An antibody Fv against a metal-sulfur cluster assembly factor

The target is a metal-sulfur cluster assembly factor, or possibly one domain of it.

Target sequence: MLRKEKVLEKLKEVIDPETGIDIVSMNLVKDVIIESSGIVIVKFSPTVPFCPLLGYLVSEIKKKVEELDEVSKCDVQVSFNLSK

The site comprises the loops Ile15–Ile21, Pro46–Phe50 and Phe80–Lys84, plus helical residues including Met26, Pro52 and Tyr56. Binder residues are marked VH or VL, unmarked residues are the target's, and numbering is sequential along each chain. All structures and outcomes here are computed, and none is measured. Each mutant is compared with the working design, the best so far.

Starting design: VH: QVQLVQSGAEVKKPGSSVKVSCKASGGSFSKGYISWVRQAPGQGLEWMGWILPRIGMTNYAQKFQGRVIITADESSNTAYMELNSLKSEDTAVYYCAKEQIIPYYEGGQLYIDRYPIWGQGTMVTVSS VL: DIVLTQTPLSLPVSLGDQASISCRSSQSFVDGNGDSYLHWYLQKPGQSPKLLIYKASKRLSGVPDRFSGSGSGTDFTLKISRVEAEDLGVYFCSQRDYEARLTFGAGTKLELK

Co-folded model of the target and the binder:
Amino acid sequence: MLRKEKVLEKLKEVIDPETGIDIVSMNLVKDVIIESSGIVIVKFSPTVPFCPLLGYLVSEIKKKVEELDEVSKCDVQVSFNLSK
Amino acid sequence: QVQLVQSGAEVKKPGSSVKVSCKASGGSFSKGYISWVRQAPGQGLEWMGWILPRIGMTNYAQKFQGRVIITADESSNTAYMELNSLKSEDTAVYYCAKEQIIPYYEGGQLYIDRYPIWGQGTMVTVSS
Amino acid sequence: DIVLTQTPLSLPVSLGDQASISCRSSQSFVDGNGDSYLHWYLQKPGQSPKLLIYKASKRLSGVPDRFSGSGSGTDFTLKISRVEAEDLGVYFCSQRDYEARLTFGAGTKLELK
Repeated sequence: MLRKEKVLEKLKEVIDPETGIDIVSMNLVKDVIIESSGIVIVKFSPTVPFCPLLGYLVSEIKKKVEELDEVSKCDVQVSFNLSK
Repeated sequence: QVQLVQSGAEVKKPGSSVKVSCKASGGSFSKGYISWVRQAPGQGLEWMGWILPRIGMTNYAQKFQGRVIITADESSNTAYMELNSLKSEDTAVYYCAKEQIIPYYEGGQLYIDRYPIWGQGTMVTVSS
Repeated sequence: DIVLTQTPLSLPVSLGDQASISCRSSQSFVDGNGDSYLHWYLQKPGQSPKLLIYKASKRLSGVPDRFSGSGSGTDFTLKISRVEAEDLGVYFCSQRDYEARLTFGAGTKLELK
């Protein structure tokens, strides 16, 4: 059974090229939703709106999560600046 | 702790090209954007563009699009700015600049502090 | 496009005076910690710009405590409590936008009366 912890561990391989720090440690992954179909939804919130790295990071998230055998598809849901 | 050391002054003729180097020491070169900024004599500061060395992404100011090429060599921790088709108006001091990235923990939470650092500048004189 | 407007452009002083320099941005930019991307530099004749204040109010190590920065959003101020001869020169504010592009104010020349 695929668990959120395994997906989060995989997401630590996705590095923000500006900071050199993984997106999990930077608290940019807000949620991971695993559906019984093998679809994984990653809720991702970049630190600033219109980040020039958004497309790169979304692509890396999809690539890394889809490396897991239990995953049929990874969808990334992007939200901006939900605090304050 | 990170220092940026630039190549020496250059004198160029109109229509030629110049390539200025910026070497990072004392820290990680591949973290963050490296920007190039120039200052003509008696004038203000003008941003030219940046490179993100980790992934090779560049962004150029519209004024310099088509004339400027910014590159990076991670193996030597060096960024380069090449400006083509030089004119007398390109006479300026050229600076590299970046943000130093400082991670720290407070209350179990990761925070990232940033502050700008600048190279010493490279004078480029374009004269006939 | 983003504009930084500095006032005044020239600030004549006597040594020992208090000096105040304003920087107004057409748009606000903050980092992930909520700190402004606004910085202050001093450029002395024949020298490169030197960072004094970063993120609006944070004094760089080694900068005298007579320098202070304040402000948020779009309005920022640099103050010098007691001007010394070594403080003369041109002061610039600088801002980074969310695409990491840099914008600079036109500068304020701090000079003797």

Q: VH Ser30 grazes Pro17, and VH Ile112 packs against Thr19, Ile21 and Met26. Should VH Ser30Asp + VH Ile112Ala be considered a gain-of-binding variant?

A: No, predicted binding is about neutral, and the working design stays. VH Ala112 retains only Thr19, but new contacts elsewhere may compensate.

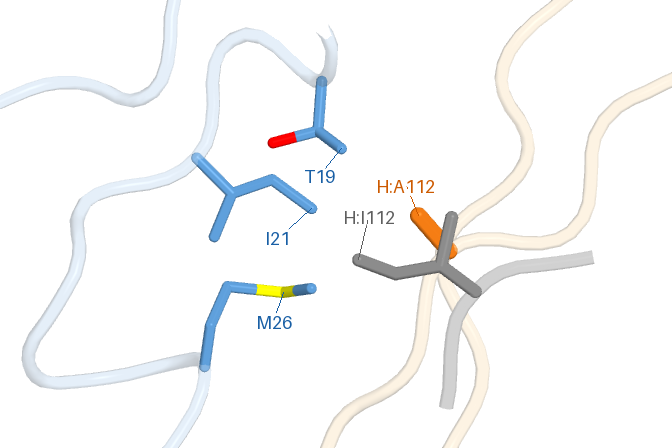
VH Ile112Ala with Thr19, Ile21 and Met26, showing the old side chain gray, the new orange and target residues blue. The close-ups each come from a single predicted structure, whose polar contacts are dashed; the text counts only contacts that most of the models share.

Q: VH Arg54 touches Ile15 and Pro17, and VH Ile101 touches Thr19. Is VH Arg54Gly + VH Ile101Asn expected to be affinity-enhancing or affinity-reducing?

A: Expected to be neither, so it is not kept. VH Gly54 makes no lasting contact, while VH Asn101 hydrogen-bonds to the Glu18 backbone, perhaps an even trade.

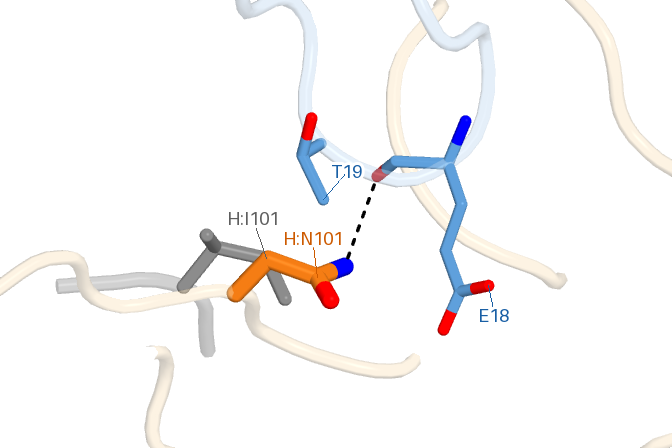
VH Ile101Asn with Glu18 and Thr19.

Q: VH Tyr33 rests on Glu18 and VH Leu52 on Pro17. Does VH Tyr33Leu + VH Leu52Ile make this binder stickier?

A: No, it is modelled as about equally sticky and set aside. Both new side chains reach Phe50, and this hydrophobic packing may offset the lost Glu18 contact.

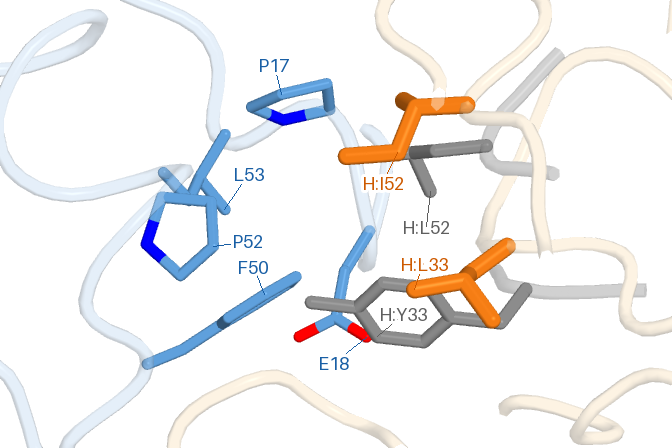
VH Leu52Ile + VH Tyr33Leu with Pro17, Glu18 and Phe50.

Q: VH Gly32 shares a backbone hydrogen bond with Glu18, and VH Ile55 touches Pro17 and Tyr56. Should VH Gly32Tyr + VH Ile55Phe count as gaining binding?

A: No, it loses predicted binding and is dropped. The hydrogen bond disappears, and VH Phe55 trades Tyr56 for Leu53. The rings may crowd a close fit.

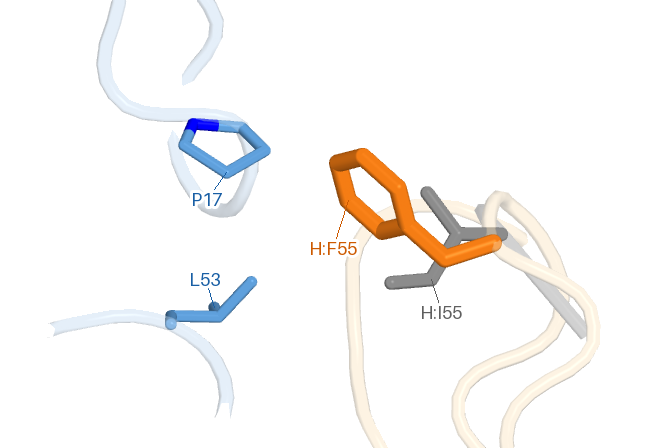
VH Ile55Phe with Pro17 and Leu53, the old binder overlaid on the new pose.

Q: VH Ile55 touches Pro17 and Tyr56, while VL Gly32 grazes Thr47. Is VH Ile55Pro + VL Gly32Ser expected to enhance or reduce affinity?

A: Expected to enhance it, making this the working design. VH Pro55 keeps both partners, and VL Ser32 forms backbone hydrogen bonds with Thr47 and Ser83. These bonds plausibly help, though neither substitution is tested alone.

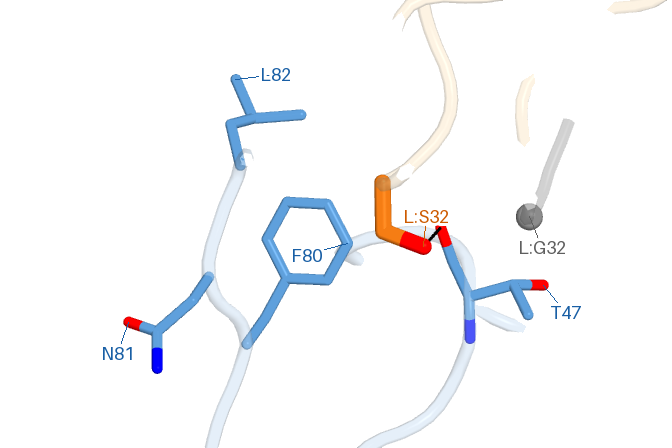
VL Gly32Ser with Thr47, Phe80, Asn81 and Leu82, the old binder overlaid on the new pose.

Q: VH Pro55 touches Pro17 and Tyr56, and VL Arg96 forms a salt bridge with Glu18. Does VH Pro55Ile + VL Arg96Pro make the binder stickier?

A: Yes, it is predicted to be stickier and becomes the working design, restoring VH Ile55 and keeping VL Ser32. VL Pro96 and VH Tyr33 now pack against Phe50. Covering that ring may outweigh the lost salt bridge, since VH Arg114 still pairs with Glu18.

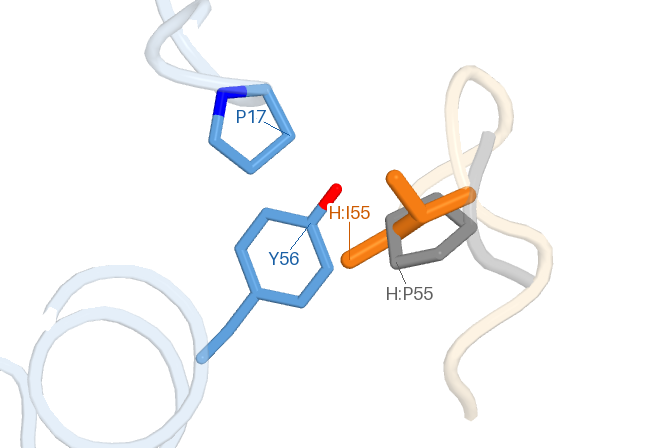
VH Pro55Ile with Pro17 and Tyr56.

Q: VH Gly32 bonds to the Glu18 backbone, and VL Phe29 covers Pro49 and Phe50. Is VH Gly32Leu + VL Phe29Ile a gain-of-binding variant?

A: No, it loses much predicted binding and is discarded. VH Leu32 touches Glu18 without the hydrogen bond, and VL Ile29 misses Pro49. Again, a side chain at VH 32 may obstruct the backbone's approach.

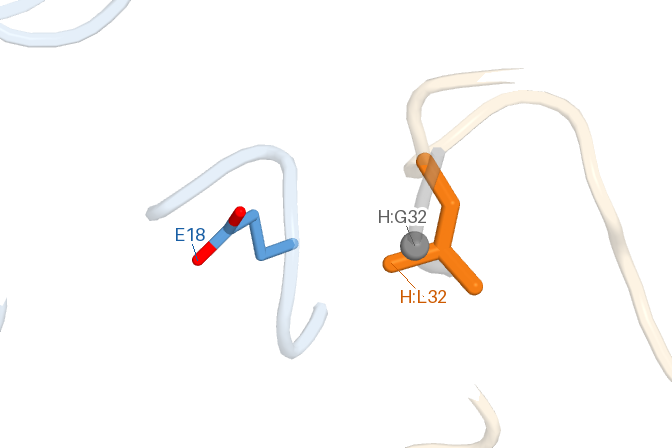
VH Gly32Leu with Glu18.

Q: VH Leu52 touches Pro17 and Glu18, and VL Gly34 lies just within reach of Leu82. Is VH Leu52Ile + VL Gly34Tyr expected to raise or lower affinity?

A: Expected to lower it sharply, so the working design stands. VL Tyr34 hydrogen-bonds to the Asn81 and Leu82 backbones, but VH Ile52 shifts to Pro52 and VH Gly32 loses its Glu18 bond. The new grip may come at the expense of the central one.

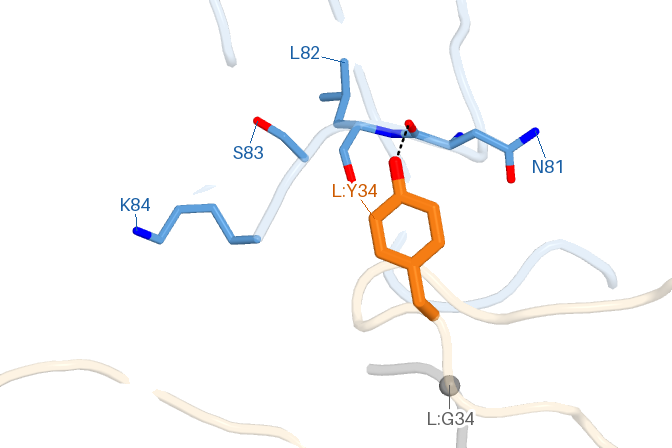
VL Gly34Tyr with Asn81, Leu82, Ser83 and Lys84.

Q: VH Lys31 rests on Thr19, and VL Phe29 on Pro49 and Phe50. Does VH Lys31Arg + VL Phe29Tyr make the binder stickier?

A: No, it is modelled as far less sticky and is not kept. VH Arg31 hydrogen-bonds to the Thr19 backbone, but VL Tyr29 moves to Val48 and VH Tyr33 leaves Phe50. Uncovering Phe50 may be the cost.

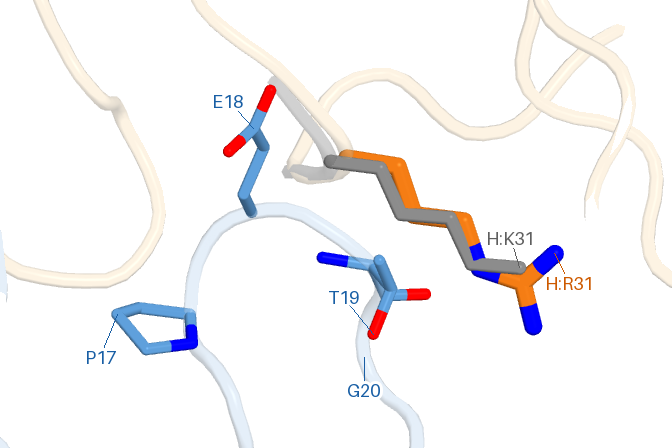
VH Lys31Arg with Pro17, Glu18, Thr19 and Gly20.

Q: VL Ser32 hydrogen-bonds to Thr47 and touches Phe80, while VL Tyr98 packs against Pro49 and bonds to the Cys51 backbone. Should VL Ser32Gly + VL Tyr98Asn be considered a gain-of-binding variant?

A: No, it loses predicted binding and is dropped. The bonds between backbones survive, but the serine hydroxyl's bond and both residues' packing vanish, suggesting that at least one of these side chains matters.

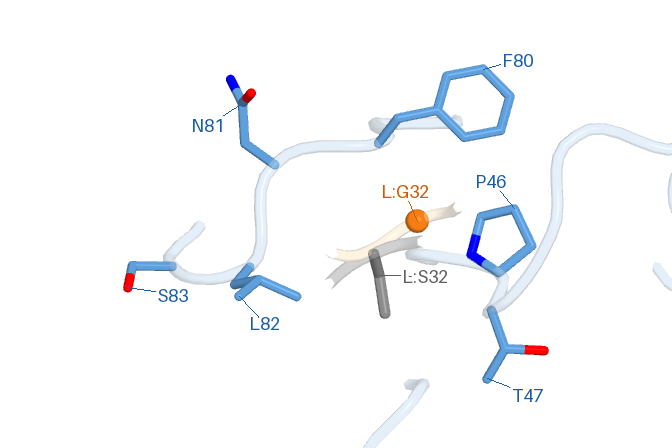
VL Ser32Gly with Thr47, Phe80 and neighboring residues.

Q: VH Tyr33 spans Glu18 and Phe50, and VL Pro96 touches Phe50. Is VH Tyr33Ala + VL Pro96Arg expected to be affinity-enhancing or affinity-reducing?

A: Expected to be strongly reducing, so it is set aside. VH Ala33 has no stable contact, and VL Arg96 only skims Val48, Pro49 and Phe50 without regaining its salt bridge. Both probably loosen the packing around Phe50.

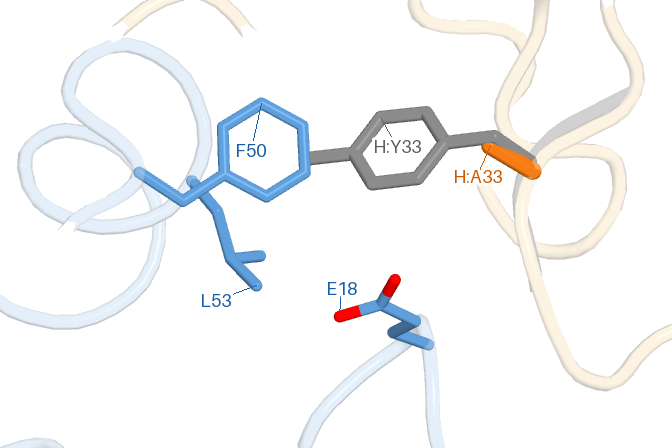
VH Tyr33Ala with Glu18, Phe50 and Leu53.

Q: VH Tyr33 spans Glu18 and Phe50, and VL Gly34 grazes Leu82. Does VH Tyr33Arg + VL Gly34Val make the binder stickier?

A: No, it is predicted to be much less sticky and is discarded. VH Arg33 forms a salt bridge with Glu18 but leaves Phe50, and VL Val34 meets Val48 and Pro49. Several VH CDR-H3 residues lose their packing on Glu18, which the charge pair apparently cannot repay.

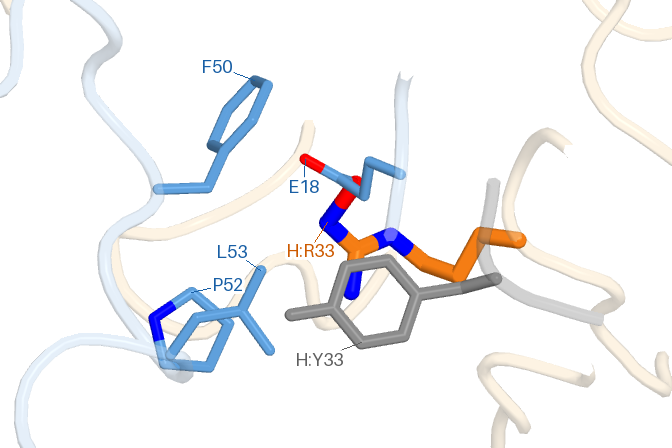
VH Tyr33Arg with Glu18, Phe50, Pro52 and Leu53.

Q: VH Lys31 touches Thr19, and VH Ile55 touches Pro17 and Tyr56. Should VH Lys31Tyr + VH Ile55Phe count as gaining binding?

A: No, it loses predicted binding, leaving the working design unchanged. VH Tyr31 adds Ile15, Pro17 and Gly20, and VH Phe55 keeps both partners. VH Arg54 and VH Met57 lose some packing, but the contacts do not clearly explain the decline.

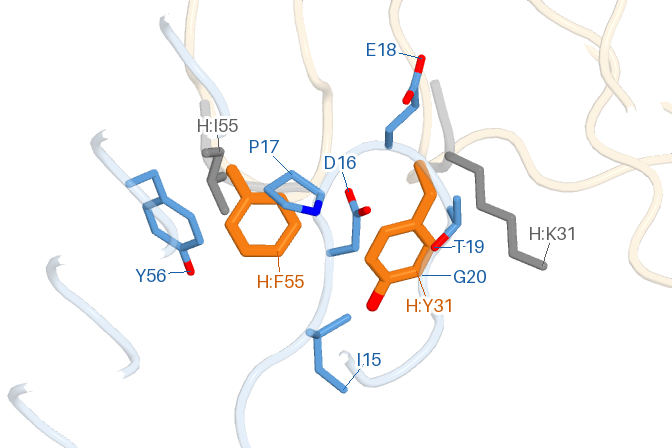
VH Lys31Tyr + VH Ile55Phe with the Ile15–Gly20 loop and Tyr56.

Q: VH Ile55 touches Pro17 and Tyr56, and VH Ile112 touches Thr19. Is VH Ile55Thr + VH Ile112Ala expected to enhance or reduce affinity?

A: Expected to reduce it greatly, so it is not kept. VH Thr55 keeps its partners, VH Ala112 loses contact, and the VH Gly32 bond to Glu18 breaks. VH Ala112 was tolerated in an earlier pairing, so polar threonine on a hydrophobic patch is a suspect, though an unproven one.

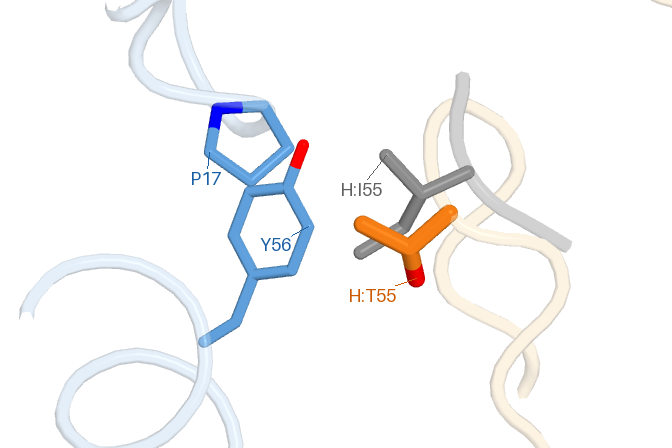
VH Ile55Thr with Pro17 and Tyr56.

Q: VH Ile55 packs against Pro17 and Tyr56, and VL Ser32 bonds to Thr47 and touches Phe80. Does VH Ile55Val + VL Ser32Leu make the binder stickier?

A: No, it is modelled as less sticky and is dropped. VH Val55 keeps both partners, but VL Leu32 touches Thr47 with no hydrogen bonds. That spot seems to suit a small polar residue.

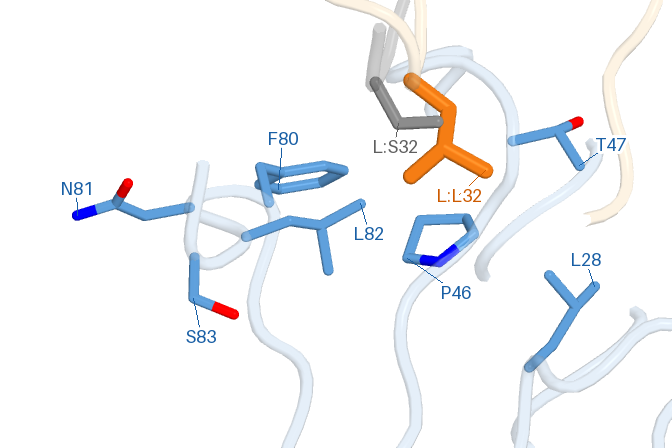
VL Ser32Leu with Thr47, Phe80 and neighboring residues.

Q: VH Gly32 bonds to the Glu18 backbone, and VL Gly34 grazes Leu82. Is VH Gly32Lys + VL Gly34Lys a gain-of-binding variant?

A: No, it loses much predicted binding and is discarded. VH Lys32 only brushes Glu18, with neither hydrogen bond nor salt bridge, and VL Lys34 meets Asn81. Room at VH 32 probably matters more than charge.

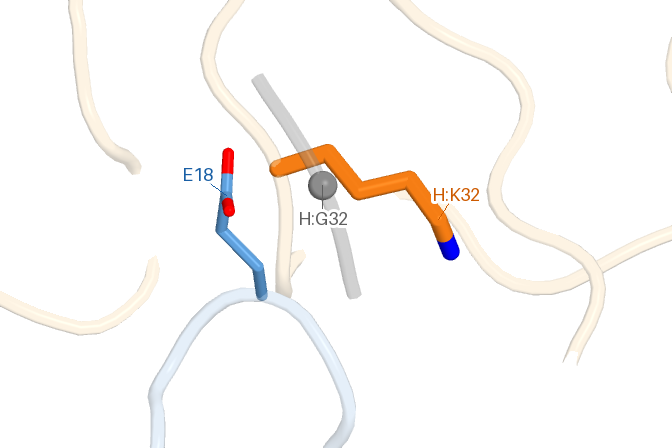
VH Gly32Lys with Glu18.

The best design overall carries VL Gly32Ser + VL Arg96Pro with the original VH. It is predicted to bind far better than the start, with a confidently modelled interface.

Final design: VH: QVQLVQSGAEVKKPGSSVKVSCKASGGSFSKGYISWVRQAPGQGLEWMGWILPRIGMTNYAQKFQGRVIITADESSNTAYMELNSLKSEDTAVYYCAKEQIIPYYEGGQLYIDRYPIWGQGTMVTVSS VL: DIVLTQTPLSLPVSLGDQASISCRSSQSFVDSNGDSYLHWYLQKPGQSPKLLIYKASKRLSGVPDRFSGSGSGTDFTLKISRVEAEDLGVYFCSQPDYEARLTFGAGTKLELK

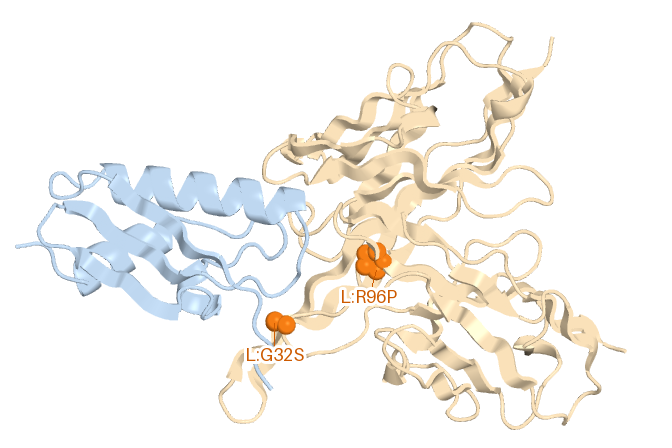
The final complex, with the target pale blue, the binder pale orange and side chains differing from the start as orange spheres.

Since substitutions come in pairs, individual roles remain inferences. At Glu18, the predictions favor glycine at VH 32 for a close backbone hydrogen bond, with VH Arg114 supplying the countercharge. Around Pro49 and Phe50, they favor nonpolar and aromatic cover from VH Tyr33, VL Phe29, VL Pro96 and VL Tyr98. Pro17 and Tyr56 suit a hydrophobic residue such as isoleucine or proline at VH 55, and Thr47 suits a small hydrogen-bonding serine at VL 32.

The predictions argue against bulky replacements for VH Gly32 or VL Gly34, phenylalanine or threonine at VH 55, and trading Phe50 packing for another salt bridge to Glu18.